The target is an anti-sigma factor antagonist from Flavobacteriales, or possibly one domain of it.

Target sequence: MSIEYTKQIENDIAVIKLVGKIIENQDGDGLLDEVDECTANGTNNFILNLKRLDYINSSGLNTFISILTKSRNAGGDTILCGINEKVSKLFLITKLNTLFTIVDNEQDAQNIFSKKLNI

Starting minibinder: EEFRFYDLKDKNGNEYYFVVIFDDDNYLPVFYRENGYGVFSANMKKDEYKDDVFEVKFDDFFGVEDKSIKATIDEDGELIIEDDDFEVISAYED

Backbone model:
């Protein structure tokens, strides 16, 4: 069973919104293939909107790390937004919040990318 | 959802984070630096894992050739560092 998401390209940024509330038994291969297609087409910056996500396991987290790596290898970056308090606590305790840029919403993520592109 | 977090230091004083996140079926080792660009991760199934040493090579994700850390994850999900060039300076589990 694959991770469910929607994708939109906004200002040359791939905005990916996860649909499910729980990532436990879904594989990320389809999502990772979509990211590879984006970078092959020159879209290297990603926003992962996790607003609907209440729970994530190790496999789901590994998928997010893979997206980060692919975007950075292509010369872009990945910003997370909308994480709830429970997911945020996991990132803080493990210091994964120092690996990812995490903001409150898509507009904040867009603003960060807008400043980066103007440099 | 359980994890073990390890703060590591190499012989030059560089700090690294190793976290093992595990659930019913998998271990997820993640190796990275604070504010670092690169990260290693792997998805390891518990019922297929045999306590083999795995190696995290630094060349492609930190841009440092000929450096690695060797570790194992035991049957209880504990990270065992096999390399003498690294030391665990703190550990935490939940």
């Amino acid at each position: 069973m694959s991770i469910e998401y929607t994708k939109q390209i906004e200002n040359d940024i791939a905005v990916i919104k996860l649909v499910g509330k729980i990532i436990e038994n879904q594989d990320g291969d389809g999502l990772l293939d979509e990211v590879d297609e984006c970078t092959a087409n020159g879209t290297n910056n990603f926003i992962l909107n996790l607003k609907r996500l209440d729970y994530i396991n190790s496999s789901g987290l590994n998928t997010f790390i893979s997206i980060l790596t692919k975007s950075r290898n292509a010369g872009g970056d990945t910003i997370l937004c909308g994480i709830n308090e429970k997911v945020s606590k996991l990132f803080l305790i493990t210091k994964l919040n120092t690996l990812f840029t995490i903001v409150d919403n898509e507009q904040d993520a867009q603003n960060i990318f807008s400043k980066k592109l103007n440099i | 959802e359980e994890f073990r977090f390890y703060d590591l230091k190499d012989k030059n004083g560089n700090e690294y984070y190793f976290v093992v996140i595990f659930d019913d079926d998998n271990y997820l080792p993640v190796f990275y630096r604070e504010n670092g660009y690169g990260v290693f991760s792997a998805n390891m199934k518990k019922d297929e894992y045999k306590d083999d040493v795995f190696e995290v090579k630094f060349d492609d994700f930190f841009g440092v050739e000929d450096k690695s850390i060797k570790a194992t994850i035991d049957e209880d999900g504990e990270l065992i560092i096999e390399d003498d060039d690294f030391e665990v300076i703190s550990a935490y589990e939940d």

Every structure and binding effect described here is computed, and none is measured.

Under Y32→F/E75→K, predicted binding to the target is better than for the starting design. In the binder's third strand, Y32 lies against target K95 and L96 and hydrogen-bonds to the backbone of T94. Phenylalanine gives up that bond, keeps both neighbours and adds target L99, which suggests that a fully nonpolar ring suits this leucine-rich patch. Binder loop position 75 has no steady contact either way, though its charge reversal could contribute. This mutant becomes the baseline.

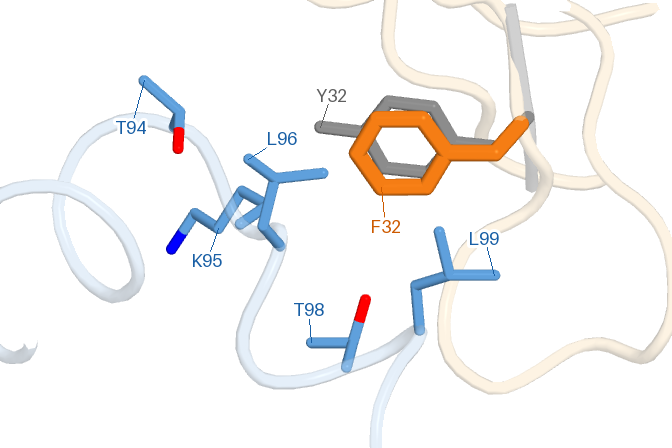
Y32→F beside target T94, K95, L96, T98 and L99, with the old side chain gray, the new one orange and target residues blue. Only one of the repeated predictions is pictured each time, with dashes for its possible hydrogen bonds; the text goes by what most predictions agree on, which may be fewer bonds.

Now, when it comes to S41→A/F61→R, modelled binding gets better. Alanine in the binder's fourth strand drops serine's hydrogen bond to target N62 but stays against I65, a plausible match for a small nonpolar group. Binder loop position 61, previously without a steady partner, now hydrogen-bonds to target N73, and binder E34 gains contact with target T98. Either substitution could explain the gain, and both join the baseline.

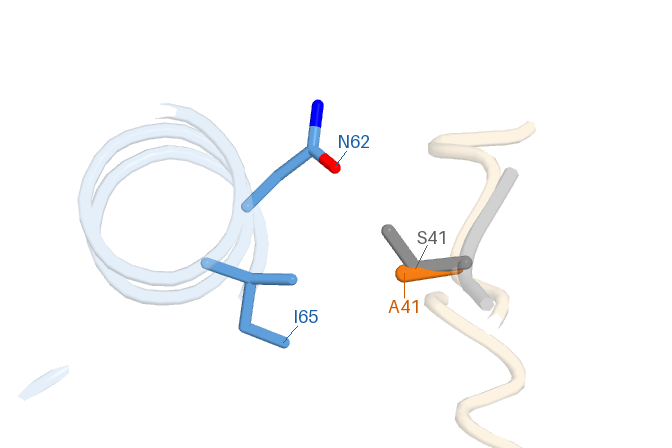
S41→A beside target N62 and I65.

The short version for Y17→W/N43→T: much worse predicted binding. In the baseline, the binder's second-strand Y17 rests against target K95, and its loop residue N43 hydrogen-bonds to target S58. The mutant cannot be placed reliably, so its contacts are unknown. Tryptophan may be too bulky, or threonine too short to reach. The baseline stands.

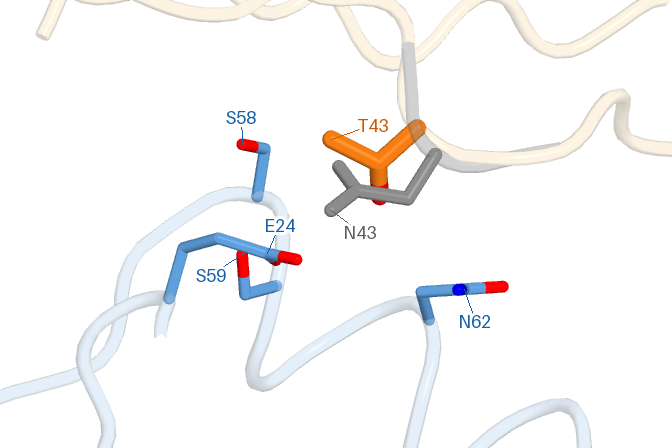
N43→T near target E24, S58, S59 and N62.

Under V19→R/G38→I, binding is predicted to be worse. Arginine in the binder's second strand keeps valine's contact with target T94 and adds a backbone hydrogen bond there, while isoleucine turns a loop's faint contact with target L99 into a firm one. Other contacts shift: binder F5 trades target K95 for I93, F3 loses I93, E34 loses T98, and N43 gains N25. Local gains may come at the expense of the surrounding fit, and neither substitution is kept.

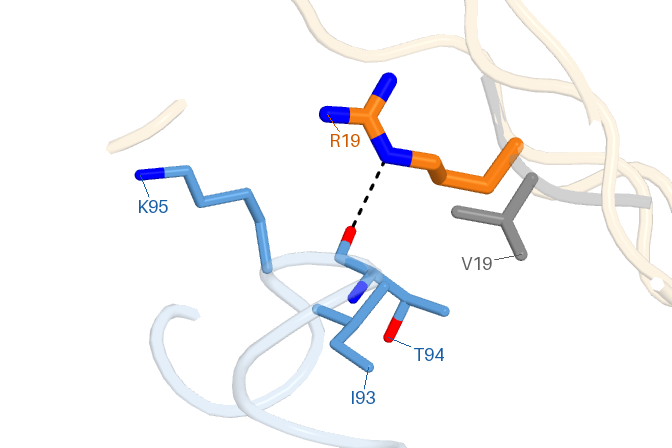
V19→R beside target I93, T94 and K95.

When it comes to D23→G/L28→V, computed binding gets worse. The binder's loop residue D23 touches target N57 and hydrogen-bonds to both the side chain and backbone of S58, which glycine only grazes. In the third strand, L28 spans target S58, L61 and N62, whereas the shorter valine reaches only N62. Binder E1 picks up target N57, and binder N35 loses its bond to T98. Both truncations plausibly loosen the hold around S58, and both are dropped.

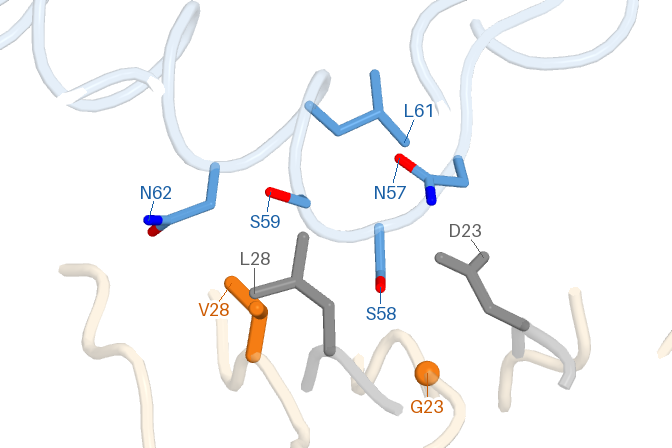
D23→G and L28→V near target N57, S58, S59, L61 and N62.

The short version for V19→W/E34→D: binding is predicted to be far weaker. Binder V19 normally sits against target T94, and loop residue E34 against T98. No dependable complex emerges to show what replaces these contacts. Together with the arginine mutant, this hints that position 19 has little room for a large side chain, although shortening E34 may also matter. The baseline is unchanged.

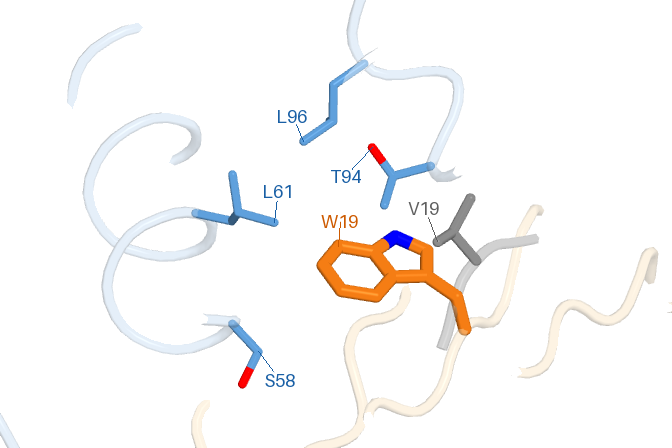
V19→W near target S58, L61, T94 and L96.

Under E1→M/I21→L, expected binding is better. The baseline's N-terminal glutamate has no steady partner, but methionine lies along target I56, N57 and S58. In the binder's second strand, leucine keeps isoleucine's contact with target L61 and also reaches L90. Both seem to extend the nonpolar interface, one by removing a charge and the other by moving a branch point. Their shares cannot be separated, and the pair enters the baseline.

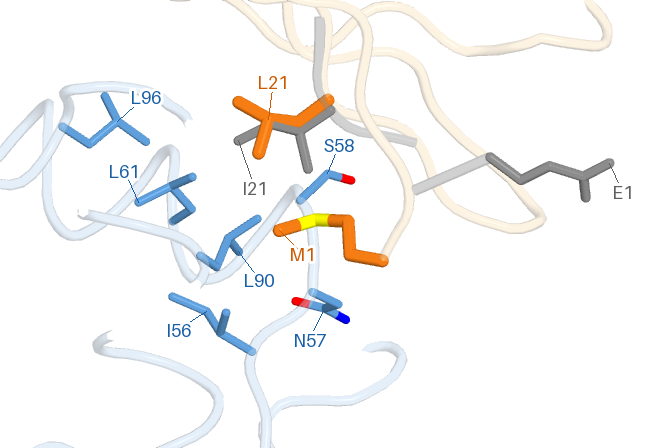
E1→M and I21→L near target I56, N57, S58, L61, L90 and L96, with the old binder laid onto the new pose.

Now for F5→L/E93→S: predicted binding gets much worse. In the binder's first strand, F5 covers target T94 and K95, while leucine holds only K95. Binder L21 also loses target L90, and the hydrogen bonds from binder N35 to target T98 and from binder Y92 to target I93 disappear. The binder's own position 93, in the eighth strand, has no steady contact before or after, so the missing ring is the likelier cause. Neither substitution is carried forward.

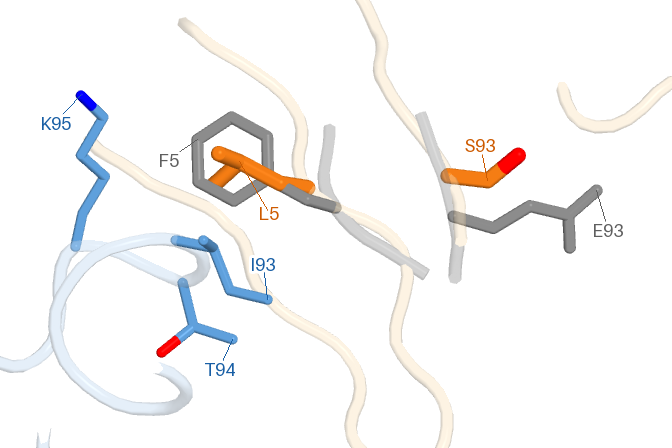
F5→L and E93→S, shown with target I93, T94 and K95.

The short version for R33→S/N43→L: no real change in predicted binding. Binder loop residue R33 only brushes target T98, so serine gives up little. Leucine at 43 exchanges the hydrogen bond to target S58 for close contact with S58 and S59, and still touches N62. Binder N26 now bonds to S58 and L21 reaches target L96, while binder E34 and N35 lose T98 and Y37 loses its bond to R72. Gains and losses appear to cancel, and the baseline stays.

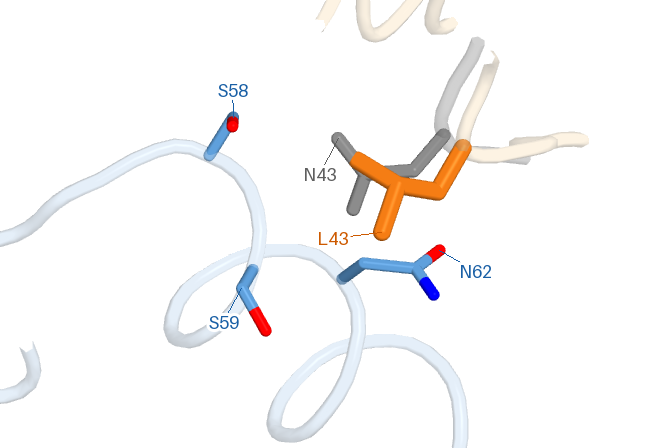
N43→L beside target S58, S59 and N62.

Under F3→Y/N35→D, modelled binding is far worse. The binder's first-strand F3 nestles among target L90, I93 and T94, but tyrosine retains only I93, perhaps because its hydroxyl is unwelcome in so nonpolar a spot. Aspartate at loop position 35 loses the backbone hydrogen bond to target T98. Binder L21 and E34 also lose L90 and T98 respectively, and Y37 loses its bond to R72. Either substitution could be responsible, and both are discarded.

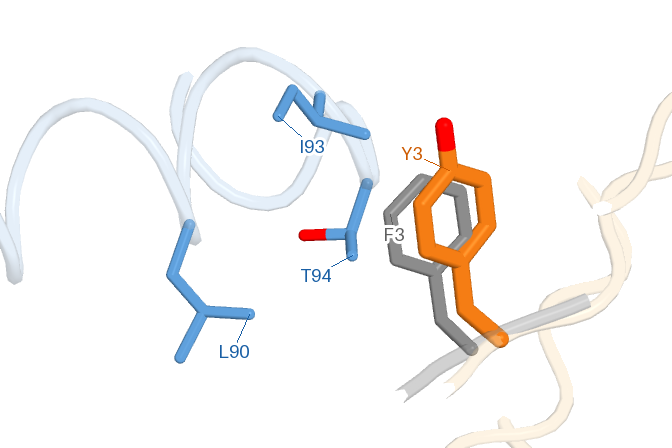
F3→Y beside target L90, I93 and T94.

As for R4→K/F62→Y, computed binding stays about where it was. Neither binder position, 4 in the first strand or 62 in a loop, touches the target steadily before or after. One substitution preserves a positive charge and the other an aromatic ring, so little effect is unsurprising. The baseline is retained.

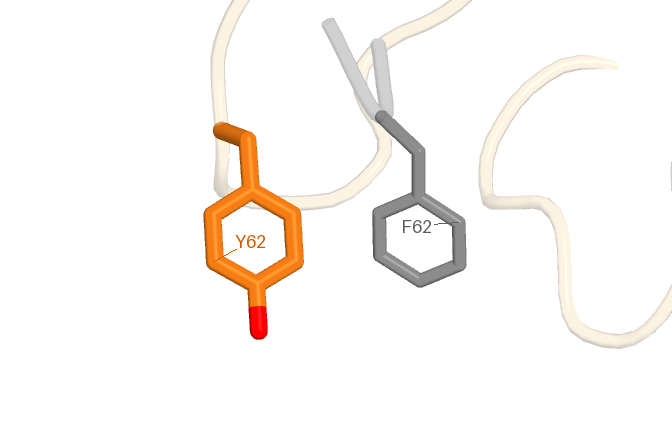
F62→Y, with the old binder laid onto the new pose and no target residue close enough to draw.

The short version for F3→R/N43→L: modelled binding is much weaker. Binder R3 still touches target I93 and T94 but not L90. Binder L21 loses both L61 and L90, and N35 loses its bond to T98. Binder L43 makes the same contacts as in the earlier, neutral mutant, with N26 again bonding to target S58. That points to the arginine, whose charge is probably a poor match for this hydrophobic patch. The pair is set aside.

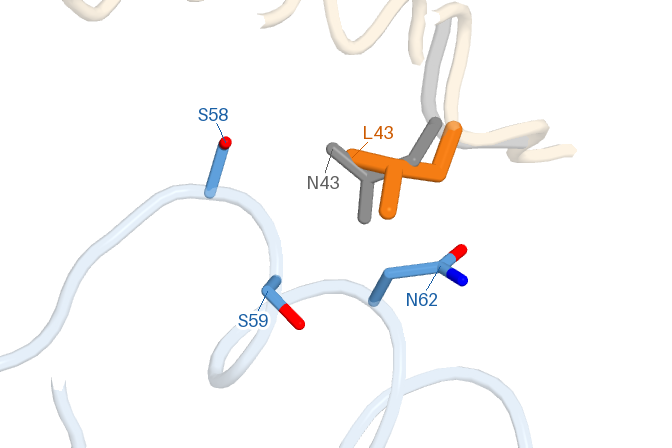
N43→L with target S58, S59 and N62.

Under G36→E/A41→L, binding is expected to be far worse. The backbone of binder G36 ordinarily hydrogen-bonds to target R72, and A41 sits against I65. With no trustworthy placement for the mutant, the cause is open. The loop may need glycine's conformational freedom, or leucine may overfill a space that accepts serine and alanine. The baseline holds.

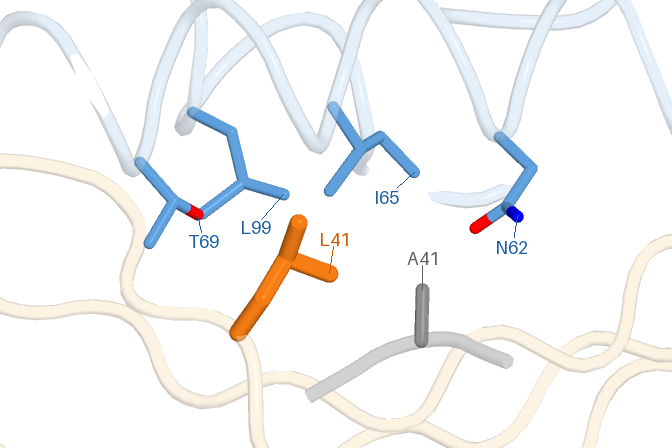
A41→L near target N62, I65, T69 and L99, with the mutant laid onto the baseline's pose.

When it comes to N35→D/Y37→F, predicted binding gets much worse. Binder D35 again loses the bond to target T98. In the same loop, Y37 lies against target R72 and bonds to it through its backbone, while phenylalanine hardly reaches it. Binder L21 loses target L61 and L90, and E34 loses T98. Both mutants containing D35 fare badly, which makes it suspect without clearing either partner substitution. Nothing is carried forward.

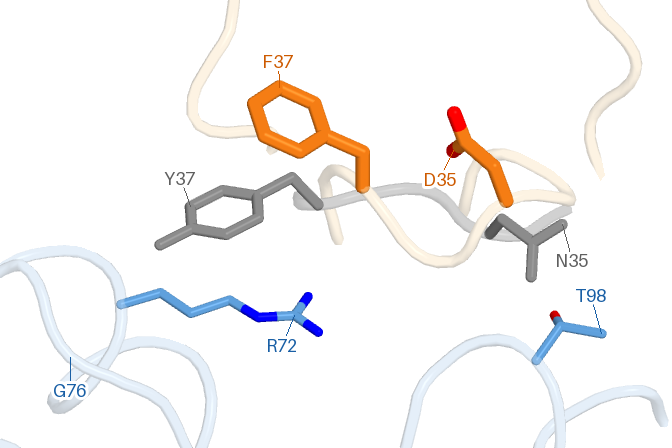
N35→D and Y37→F near target R72, G76 and T98.

The short version for F5→E/E34→S: much poorer computed binding. Binder E5 forms a salt bridge with target K95 but gives up the ring's coverage of T94 and K95, and binder S34 scarcely meets T98. Binder M1, L21 and N35 lose target S58, L90 and T98 respectively. As with leucine at position 5, the inference is that a broad ring is hard to replace, even with a complementary charge. The baseline is kept.

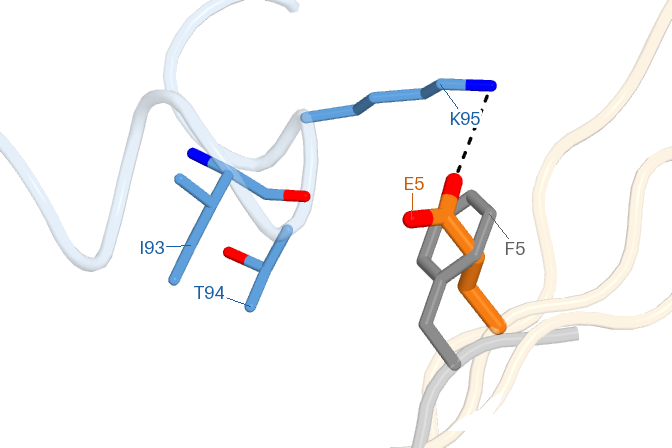
F5→E beside target I93, T94 and K95.

Under D23→A/Y92→F, computed binding is far worse. Alanine lacks the carboxylate with which binder D23 holds target S58. Phenylalanine lacks the hydroxyl that presumably links binder Y92, in the eighth strand, to the backbone of target I93. The complex is too uncertain to read, but removing both polar anchors could explain the result. Neither substitution is adopted.

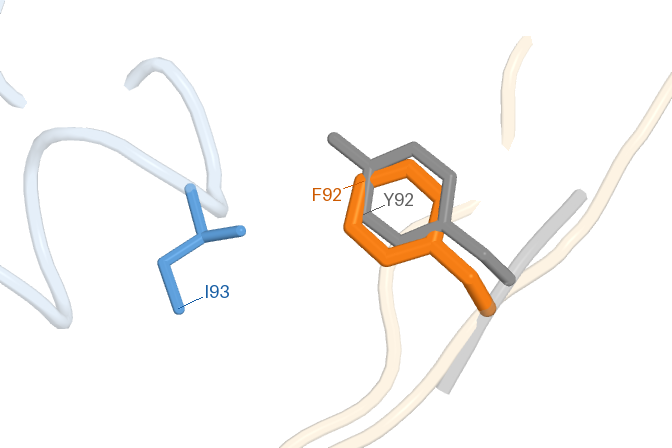
Y92→F near target I93, with the mutant laid onto the baseline's pose.

Turning to L28→Y/F32→N, modelled binding gets much worse. Both positions lie in the binder's third strand, with L28 against target S58, L61 and N62, and F32 against K95, L96 and L99. No convincing arrangement is found for the mutant. Tyrosine may crowd the first site, while the small, polar asparagine may leave the second uncovered. The baseline remains.

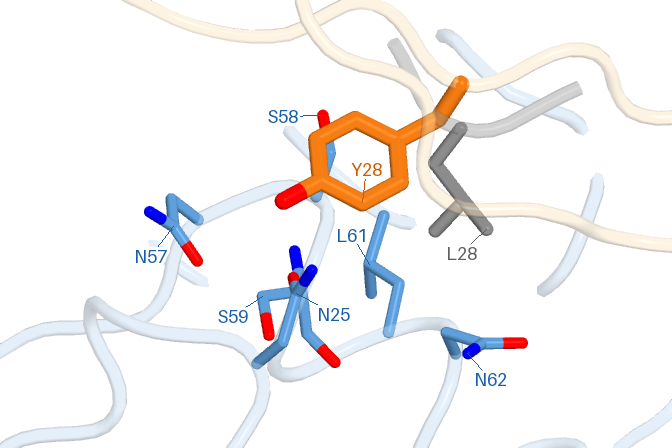
L28→Y near target N25, N57, S58, S59, L61 and N62.

The short version for Y17→D/Y37→E: far worse predicted binding. These binder tyrosines rest against target K95 and R72 respectively, so acids might look complementary, yet the mutant has no reliable bound position. Rings lying along long basic side chains may offer more than exposed charge pairs would. Both substitutions are left out.

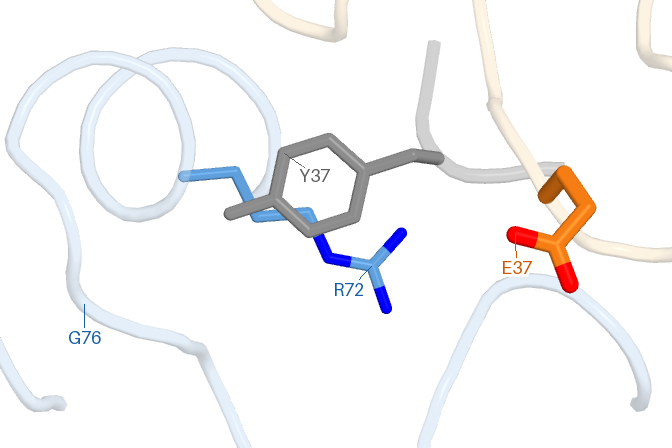
Y37→E near target R72 and G76, with the mutant laid onto the baseline's pose.

The best design overall carries E1→M/I21→L/Y32→F/S41→A/F61→R/E75→K. It has a confidently modelled interface and is predicted to bind far better than the starting design.

Final sequence: MEFRFYDLKDKNGNEYYFVVLFDDDNYLPVFFRENGYGVFAANMKKDEYKDDVFEVKFDDRFGVEDKSIKATIDKDGELIIEDDDFEVISAYED

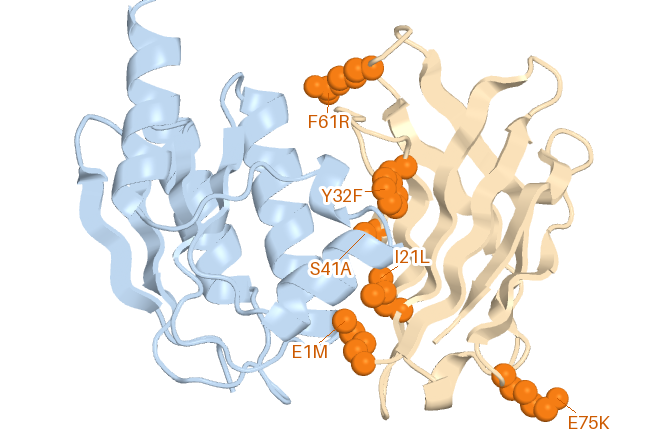
The final complex, with the target pale blue, the binder pale orange and side chains that differ from the start as orange spheres.

The predictions favor a binder that covers the target's L61, I65 and L90-to-L99 surface with closely fitted nonpolar side chains, although paired substitutions make each individual assignment an inference. On the binder, that means phenylalanines at 3, 5 and 32, leucines at 21 and 28, compact valine at 19 and alanine at 41, and methionine at 1 beside target I56. Binder V30 and V39 also cover target I65 but are untested. Contact between binder L21 and target L90 appears to be a useful sign of fit, since it vanishes in every mutant that is predicted to bind much worse and whose contacts can be read.

Around this core, the models favor binder D23 bonding to target S58, Y92 bonding to the backbone of target I93, tyrosines 17 and 37 against target K95 and R72, and an intact E34–N35–G36 loop facing target T98 and R72. Binder positions 4, 33, 43 and 62 appear to tolerate some change. The things to avoid are polar or charged groups in place of the interface rings, extra bulk at 19, 28 or 41, shortened side chains around target S58, and a new hydrogen bond or salt bridge that costs the surrounding packing.